# An antibody Fv against a Novosphingobium polyhydroxyalkanoic acid system protein

The surface covered by this antibody Fv consisted mostly of β-strands, with some adjoining loops, on a polyhydroxyalkanoic acid system protein from Novosphingobium. It presented arginines and acidic side chains, interspersed with threonines, a histidine and nonpolar residues.

Target sequence: MRLTVPHTLGREAAVARIRAREHEIADIMPSMAKVTTAWSGEDRLDLRVEAMGKTIHGAVEVGDETVSFEFDLPAALSFAEPMIRAAVEPRAQKLLA

Starting Fv: VH: QVQLQESGPGLVKPSETLSLTCTVSGFPSPMLKYHWVRQAPGKGLEWLGVIDEEEDTFYNTPFTSRLTISVDTSKNQFSLKLSSVTAADTAVYYCARGFLRTLDHWGQGTLVTVSS VL: EIVLTQSPDFQSVTPKEKVTITCRASQSVKDNLHWYQQKPDQSPKLLIKHATTLLSGIPSRFSGSGSGTDFTLTINSLEAEDAATYYCQQVYSEVLTFGQGTKLEIK

Predicted complex (target, then binder):
């Protein structure tokens, strides 16, 4: 699944906001989920979410006018897409406002 | 800078197993997936399969019986084995790094010729 | 599986012209469509991801459009170094597939 959030900060400022709150990403997930983050460039934060014996890979990619969130959900979890979008989109909009 | 380098024999006899290794260096991430893609001379790109560091694999349908992709994370290497090869398997073989399903870094490719 | 059909297979073009290449998917892939450039004797290079997003370092004369089943790559003033074969790739399904390729040559 992919979610794109617009912003007017510019790439560098948006990256700085995400870096400042990187440690809070795990707080969005259920308490039994383990979240690992790693920057794979100046503008891409890779995510690994481990829950219920499953590993989900994702990333946050920062552009000049948008921030994109992408998760490689297994087909068995596709039903959860609306719930993940509802949890992520408002928080991302508030962070990037 | 991520660098990928294919290695292995350039000539394989029919009915034998084609075996290649990709060595990954530079900007490693445990969240990346690694792909094999091939290109027969004068032809288009054909995706073969993918593996991640947990050894989870997915293969293109025609290759499910002949293809094995494996990984050695301690060496930053992943490998291709294609059994029972014929002349139709002659191609340039590429390894590539996937950010999820986006192949953003490619090796230079290695030609493998299947001939007696 | 999802078949991608590119058009044209081959095009001879003059520098400074606008070039369009199309890719049609056998079923909707939403925006899960990428474009690659492959110059002679080189590896493929990712140009555009998710139908419209230009990769860093790719010249702005390249653009992508479309969603669902019909996609277009546009070069808005061809340069000599753009002579290459171009491939679309769908990443909607677990089995990734490429289009057959479109070769551009300079007149």
């Amino acid at each position: 699944m992919r979610l794109t959030v617009p912003h007017t900060l510019g790439r560098e400022a948006a990256v700085a906001r995400i870096r400042a709150r990187e440690h809070e990403i795990a707080d969005i997930m259920p308490s039994m989920a383990k979240v690992t983050t790693a920057w794979s460039g100046e503008d891409r934060l890779d995510l690994r979410v481990e829950a219920m014996g499953k590993t989900i890979h994702g990333a946050v990619e920062v552009g000049d006018e948008t921030v994109s969130f992408e998760f490689d959900l297994p087909a068995a979890l596709s039903f959860a897409e609306p719930m993940i979008r509802a949890a992520v989109e408002p928080r991302a909009q508030k962070l990037l406002a | 800078q991520v660098q990928l380098q294919e290695s292995g024999p350039g000539l394989v006899k029919p009915s034998e197993t084609l075996s290649l290794t990709c060595t990954v260096s530079g900007f490693p991430s445990p969240m990346l997936k690694y792909h094999w893609v091939r290109q027969a001379p004068g032809k288009g790109l054909e995706w073969l399969g993918v593996i991640d560091e947990e050894e989870d694999t997915f293969y293109n349908t025609p290759f499910t019986s002949r293809l094995t992709i494996s990984v050695d994370t301690s060496k930053n290497q992943f490998s291709l084995k294609l059994s029972s090869v014929t002349a139709a398997d002659t191609a340039v073989y590429y390894c590539a790094r996937g950010f999820l399903r986006t192949l953003d870094h490619w090796g230079q490719g290695t030609l493998v010729t299947v001939s007696s | 599986e999802i078949v991608l059909t590119q058009s044209p297979d081959f095009q001879s073009v003059t520098p400074k012209e606008k070039v369009t290449i199309t890719c049609r998917a056998s079923q909707s892939v939403k925006d899960n469509l990428h474009w690659y450039q492959q110059k002679p004797d080189q590896s493929p290079k990712l140009l555009i991801k998710h139908a419209t997003t230009l990769l860093s370092g790719i010249p702005s004369r390249f653009s992508g459009s479309g969603s669902g089943t019909d996609f277009t790559l546009t070069i808005n003033s061809l340069e000599a170094e753009d002579a290459a074969t171009y491939y679309c790739q769908q990443v909607y399904s677990e089995v990734l597939t490429f289009g057959q390729g479109t070769k551009l040559e300079i007149k």

All structures and outcomes here were computed rather than measured, so every effect on binding is a prediction. Binder residues are labelled heavy or light, and numbering runs sequentially along each chain rather than following an antibody scheme. Each step was compared with the parent, the best design up to that point.

## Step 1: heavy M31F and E54S

Together, heavy M31F in CDR-H1 and heavy E54S in CDR-H2 were computed to be favorable. The methionine had rested against target D46 and H57, whereas the phenylalanine spread across target T36, T37, A38, D46, L47 and R48, suggesting that a broad ring suited these strands. Heavy S54 replaced a salt bridge to target R48 with a hydrogen bond, and heavy K33, D52 and E53 gained contacts with target H57. Both mutations were carried forward, their separate contributions unresolved.

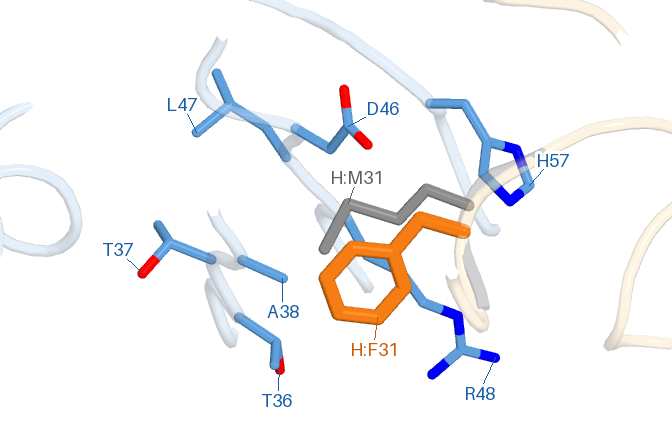
Heavy M31F near target T36–A38, D46–R48 and H57, with the old side chain gray, the new one orange and target residues blue. The close-ups each come from a single predicted structure, whose polar contacts are dashed; the text counts only contacts that most of the models share.

## Step 2: heavy S29R and light H50Q

Pairing heavy S29R in CDR-H1 with light H50Q in CDR-L2 was computed to be neutral. Where the serine had grazed target D46, the arginine formed a salt bridge and also hydrogen-bonded to target S40, though close to the positive target R44. Light Q50 preserved the contacts with target R2 and hydrogen-bonded to target E70. The binder shifted, and light K49 lost its salt bridge to target E61. Gains and losses may have cancelled, and the parent stayed.

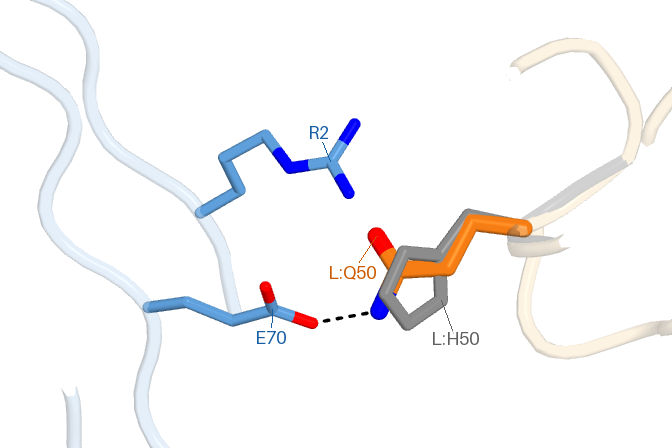
Light H50Q beside target R2 and E70, with the old binder overlaid on the new pose.

## Step 3: heavy K33Q, E53T and D56T

Heavy K33Q in CDR-H1, with heavy E53T and D56T in CDR-H2, was computed to be strongly unfavorable. In the parent, heavy K33 and E53 formed salt bridges with target D72 and R48, respectively, while heavy D56 had no consistent partner. The variant could not be placed reliably on the target, so blaming the lost charge pairs is an inference. It was discarded.

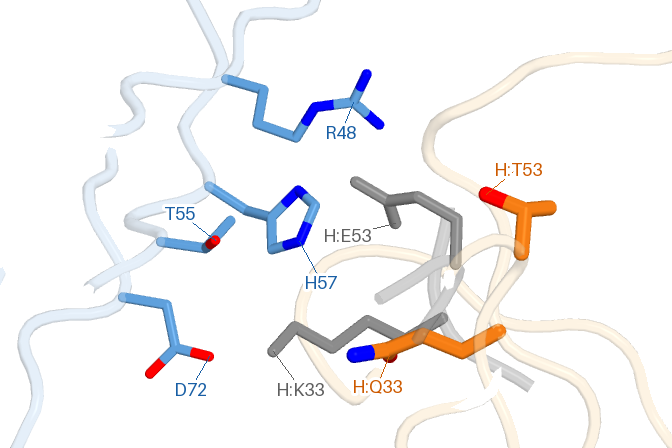
Heavy E53T and K33Q with target R48, T55, H57 and D72.

## Step 4: heavy E53T

On its own, heavy E53T was computed to be unfavorable and was dropped. The glutamate had paired with target R48 and hydrogen-bonded to target H57. Threonine only brushed the arginine, probably lacking both the reach and the charge to engage it.

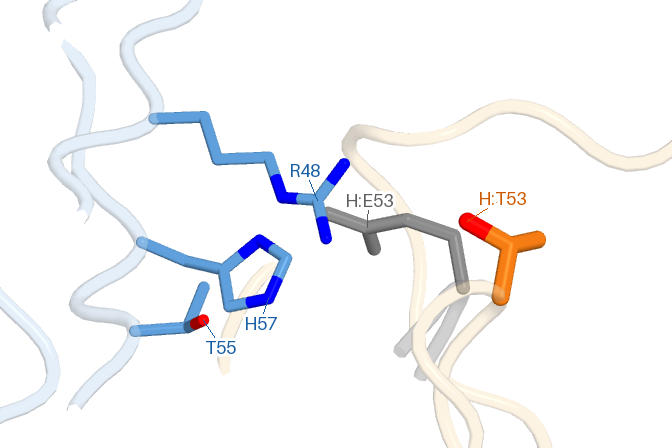
Heavy E53T near target R48, T55 and H57.

## Step 5: heavy D52Y

The computed effect of heavy D52Y in CDR-H2 was strongly unfavorable. The aspartate had lain against target H57, but the tyrosine variant yielded no dependable model of the complex. A bulky ring may have crowded this spot, although no contacts could confirm that. The parent was retained.

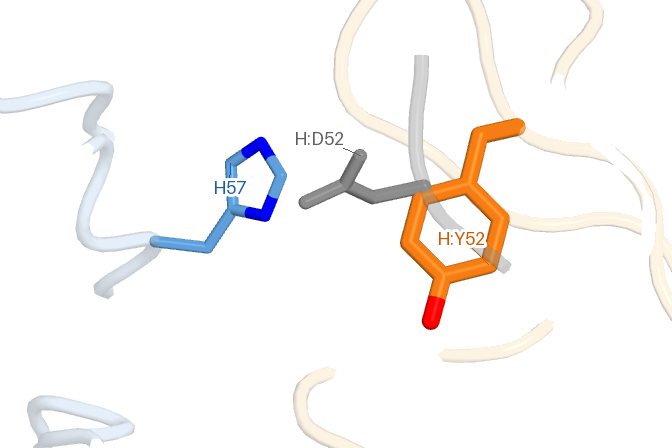
Heavy D52Y beside target H57.

## Step 6: heavy F99R

Heavy F99R in CDR-H3 was computed to be strongly favorable. Phenylalanine had touched target R44 and A59. Arginine still lay along target R44, despite their like charges, and added a salt bridge to target D46. Giving that carboxylate a polar partner plausibly outweighed the repulsion. Hydrogen bonds also appeared from the heavy P30 backbone to target H57 and from heavy S54 to target T55. This variant became the parent.

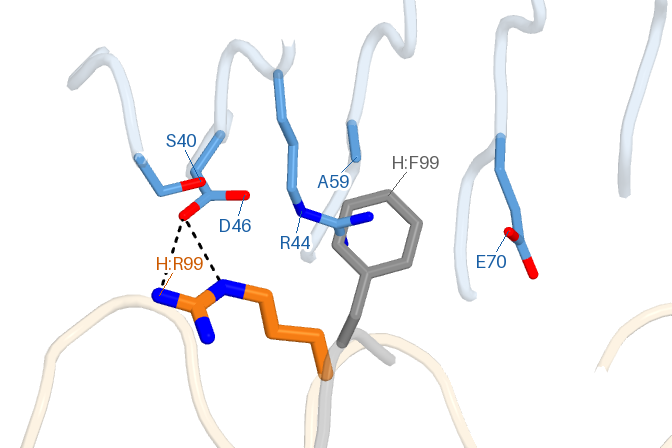
Heavy F99R among target S40, R44, D46, A59 and E70.

## Step 7: heavy P30A and E53Q

Combining heavy P30A in CDR-H1 with heavy E53Q gave an unfavorable prediction. The alanine lost the backbone hydrogen bond to target H57, and the glutamine kept none of the glutamate's steady contacts with target R48 and H57. Since glutamine matches glutamate in size, charge seemed to matter, though removing the proline could also have loosened its loop. Neither mutation was kept.

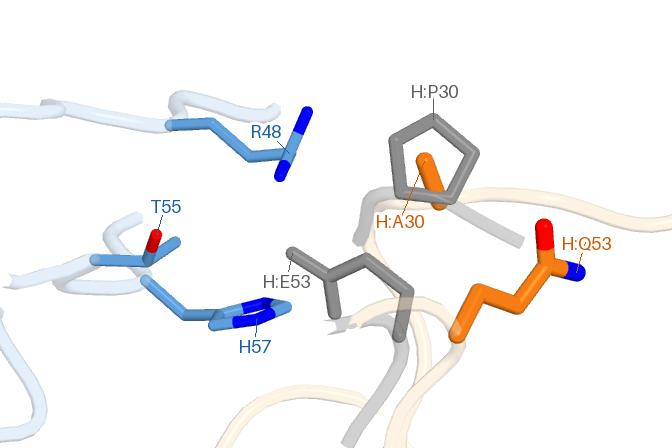
Heavy E53Q and P30A with target R48, T55 and H57.

## Step 8: heavy P30Q, heavy L32F and light E94D

Heavy P30Q and L32F in CDR-H1, plus light E94D in CDR-L3, were computed to be favorable. Heavy Q30 retained the backbone hydrogen bond to target H57 and added packing against target R48. Heavy F32, like the leucine, hardly reached target H57. The shorter light D94 kept its contact with target P74 and its hydrogen bond to the target A75 backbone, while now packing against that alanine too. Closer packing may explain the gain, but no mutation was isolated. All three entered the parent.

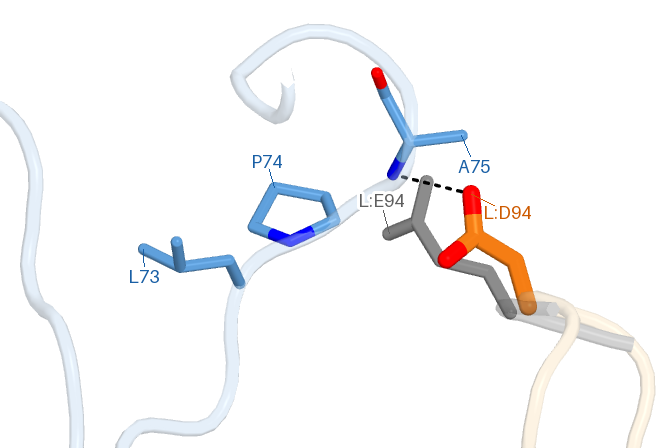
Light E94D beside target L73, P74 and A75.

## Step 9: heavy R99G and R101S

In CDR-H3, heavy R99G with heavy R101S was computed to be unfavorable. Glycine gave up the contacts with target S40, R44 and D46. Serine lost the salt bridge to target D72 and the hydrogen bond to the target L73 backbone. Both replacements were probably too short to reach these partners, and the pair was set aside.

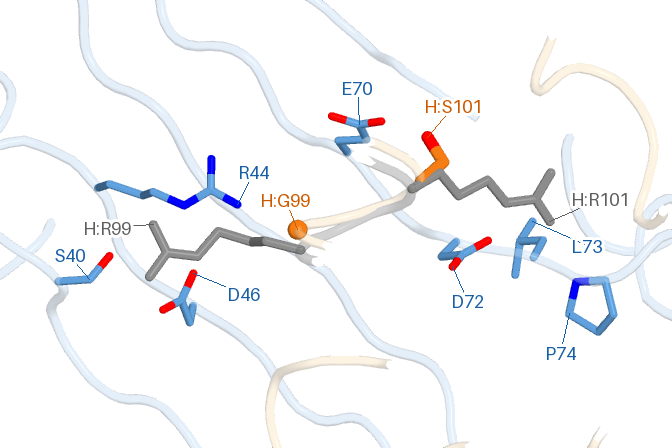
Heavy R101S and R99G with target S40, R44, D46, D72 and L73.

## Step 10: heavy F31L

The prediction for heavy F31L was unfavorable, so phenylalanine stayed. Leucine still met target A38, D46, L47 and R48 but no longer covered target T36 and T37. Its backbone gained a hydrogen bond to target H57 as heavy Q30 lost one. Hydrophobicity alone apparently could not replace the breadth of the ring.

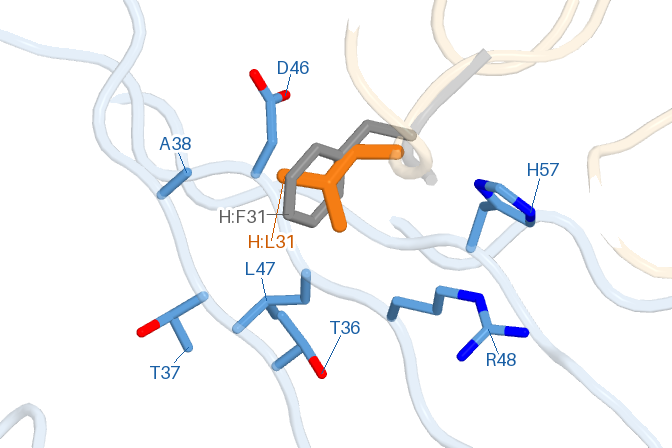
Heavy F31L near target T36–A38, D46–R48 and H57.

## Step 11: heavy R101E

Reversing a charge with heavy R101E was computed to be unfavorable. The salt bridge to target D72 and the hydrogen bond to the target L73 backbone disappeared, although heavy L100 gained packing against target D72. Glutamate would be expected to repel that aspartate and cannot donate hydrogen bonds as arginine does. The parent was unchanged.

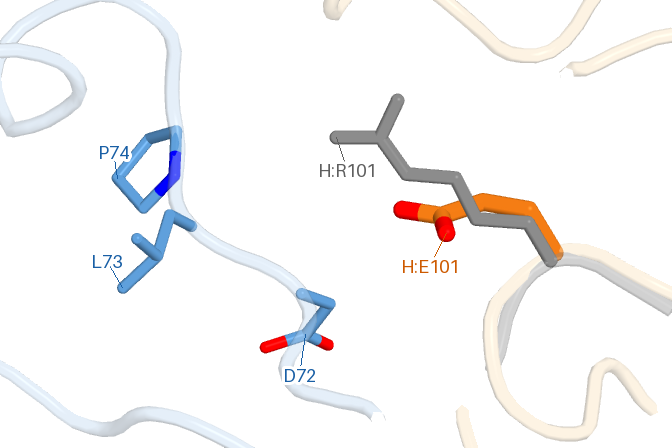
Heavy R101E beside target D72, L73 and P74.

## Step 12: heavy P28L, Q30I and E53T

Heavy P28L, Q30I and E53T together left predicted binding about the same. Heavy position 28 in CDR-H1 had no lasting target contact with either residue. Heavy T53 again lost the glutamate's interactions, while heavy I30 kept the glutamine's contacts and added a backbone hydrogen bond to target R48. Given step 4, the accompanying mutations or the newer parent may have offset the cost of threonine. The set was not adopted.

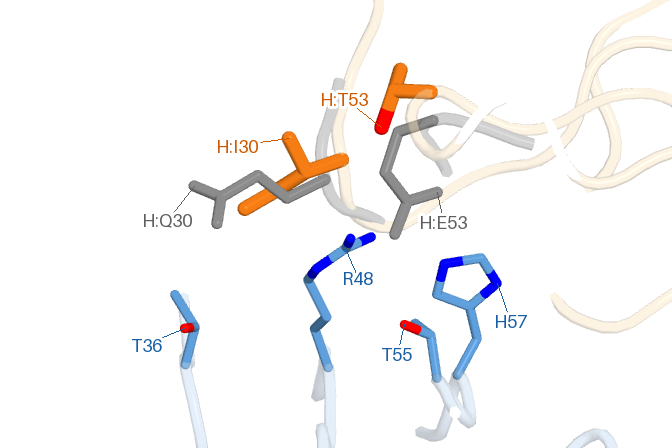
Heavy Q30I and E53T with target T36, R48, T55 and H57.

## Step 13: heavy L100T and R101W

The CDR-H3 pair heavy L100T and R101W was computed to be unfavorable. Leucine had covered target H57, G58, A59 and E70, whereas threonine merely skimmed target D72. Tryptophan lay against target D72 without the arginine's salt bridge or its hydrogen bond to target L73. Either loss could have been responsible, and neither mutation went forward.

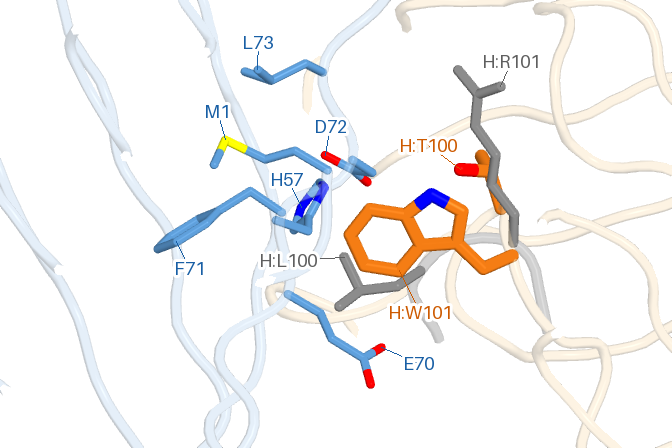
Heavy L100T and R101W near target H57, E70, D72 and L73, with the old binder overlaid on the new pose.

## Step 14: heavy R99Y

Heavy R99Y was computed to be neutral, and arginine remained. Tyrosine traded the salt bridge to target D46 and the hydrogen bond to target S40 for hydrogen bonds to target R44 and D46, while packing against both and against target A59. Because phenylalanine had fared much worse than arginine, the useful feature was probably a polar tip reaching target D46, with or without a positive charge.

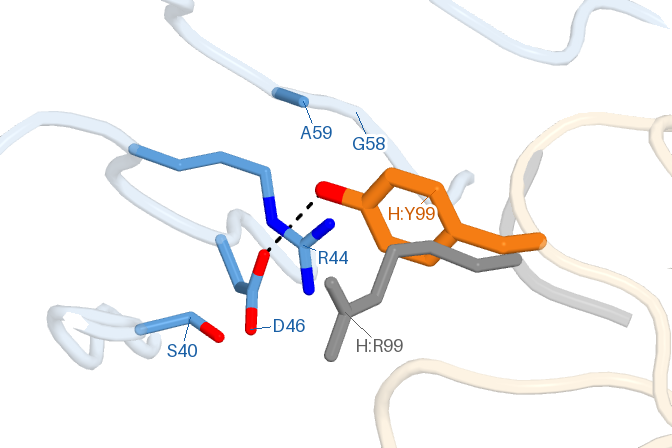
Heavy R99Y among target S40, R44, D46, G58 and A59.

## Step 15: heavy F31T and light D94Y

For heavy F31T with light D94Y, the computed effect was unfavorable. Threonine lost the ring's packing across the strands and made only a backbone hydrogen bond to target H57. Light Y94 stayed against target P74 and A75, moved its hydrogen bond to the target L73 backbone, and reached target S78 and E81. Step 10 suggests that losing the phenylalanine was costly, but the tyrosine's own effect remained unknown. Both were dropped.

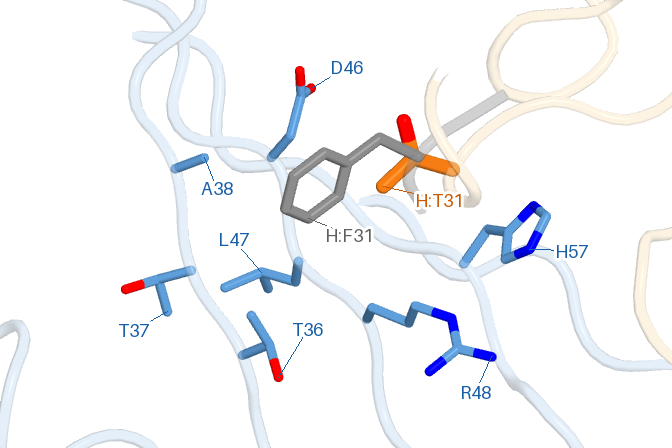
Heavy F31T near target T36–A38, D46–R48 and H57.

## Step 16: heavy Q30Y and R101L

Introducing heavy Q30Y and R101L was computed to be unfavorable. Tyrosine reproduced the glutamine's contacts with target R48 and H57. Leucine still touched target D72 but lost the arginine's polar interactions, the likelier cause given the other replacements at heavy 101. The parent stood.

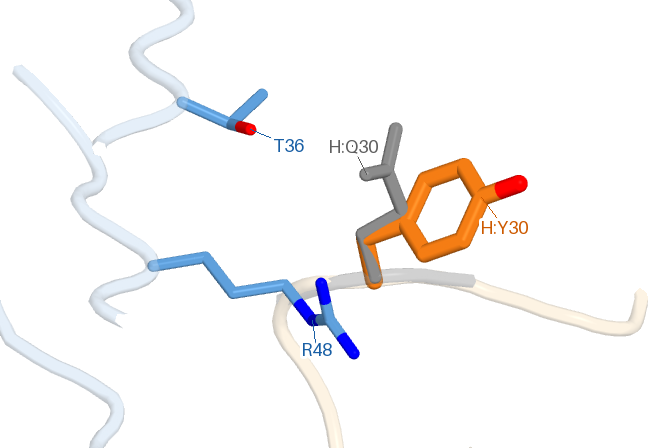
Heavy Q30Y beside target T36 and R48.

## Step 17: heavy Q30H and K33M

Heavy Q30H with heavy K33M was computed to be unfavorable and was not kept. Histidine preserved the glutamine's contacts, but methionine lost the lysine's salt bridge to target D72 and most of its contact with target H57. Heavy R101 also lost its hydrogen bond to target L73. As methionine is roughly lysine's size, the missing charge was the more plausible cause.

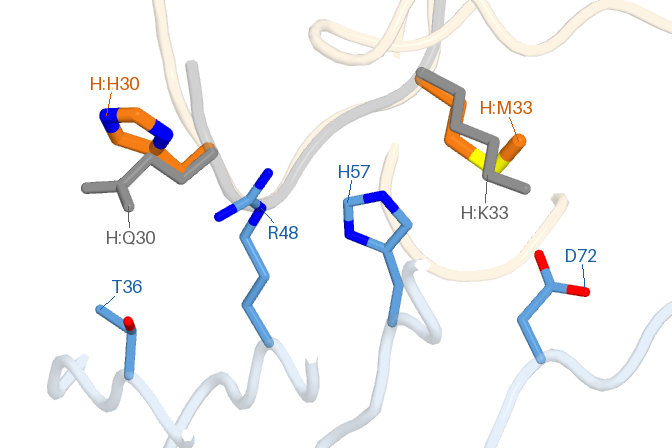
Heavy Q30H and K33M with target T36, R48, H57 and D72.

## What this target wants from a binder

The best design came from step 8 and was predicted to bind far better than the start. It carried heavy P30Q, M31F, L32F, E54S and F99R, together with light E94D.

Final Fv: VH: QVQLQESGPGLVKPSETLSLTCTVSGFPSQFFKYHWVRQAPGKGLEWLGVIDESEDTFYNTPFTSRLTISVDTSKNQFSLKLSSVTAADTAVYYCARGRLRTLDHWGQGTLVTVSS VL: EIVLTQSPDFQSVTPKEKVTITCRASQSVKDNLHWYQQKPDQSPKLLIKHATTLLSGIPSRFSGSGSGTDFTLTINSLEAEDAATYYCQQVYSDVLTFGQGTKLEIK

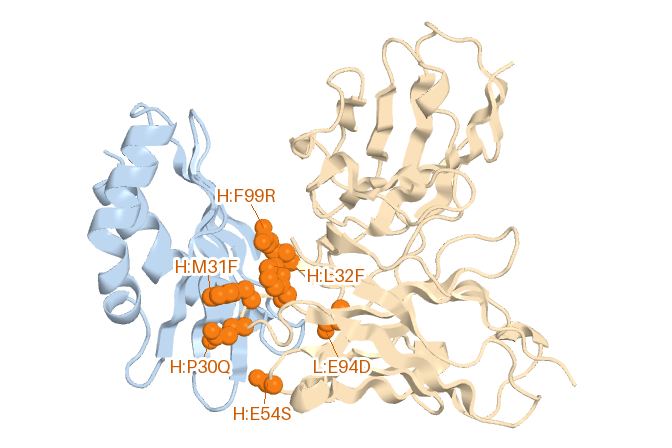
The final complex, with the target pale blue, the binder pale orange and side chains that differ from the start as orange spheres.

The predictions favored an interface carried mainly by the heavy chain loops. For packing, they favored a broad aromatic ring at heavy 31, over target T36–A38 and D46–R48, and probably a hydrophobic residue such as leucine at heavy 100. Around these, they favored glutamate at heavy 53 facing target R48, lysine at heavy 33 and arginine at heavy 101 facing target D72, and a long side chain with a polar tip, arginine or tyrosine, at heavy 99 facing target D46. The evidence for heavy 33 and 100 came only from combined mutations.

Heavy 30 kept its backbone hydrogen bond with a range of side chains. Light D31, K49, H50 and D94 supplied further polar contacts, though none was tested alone. The predictions argued against tyrosine at heavy 52, smaller side chains at heavy 31, and removing or reversing the charges facing target D72 or neutralizing heavy E53.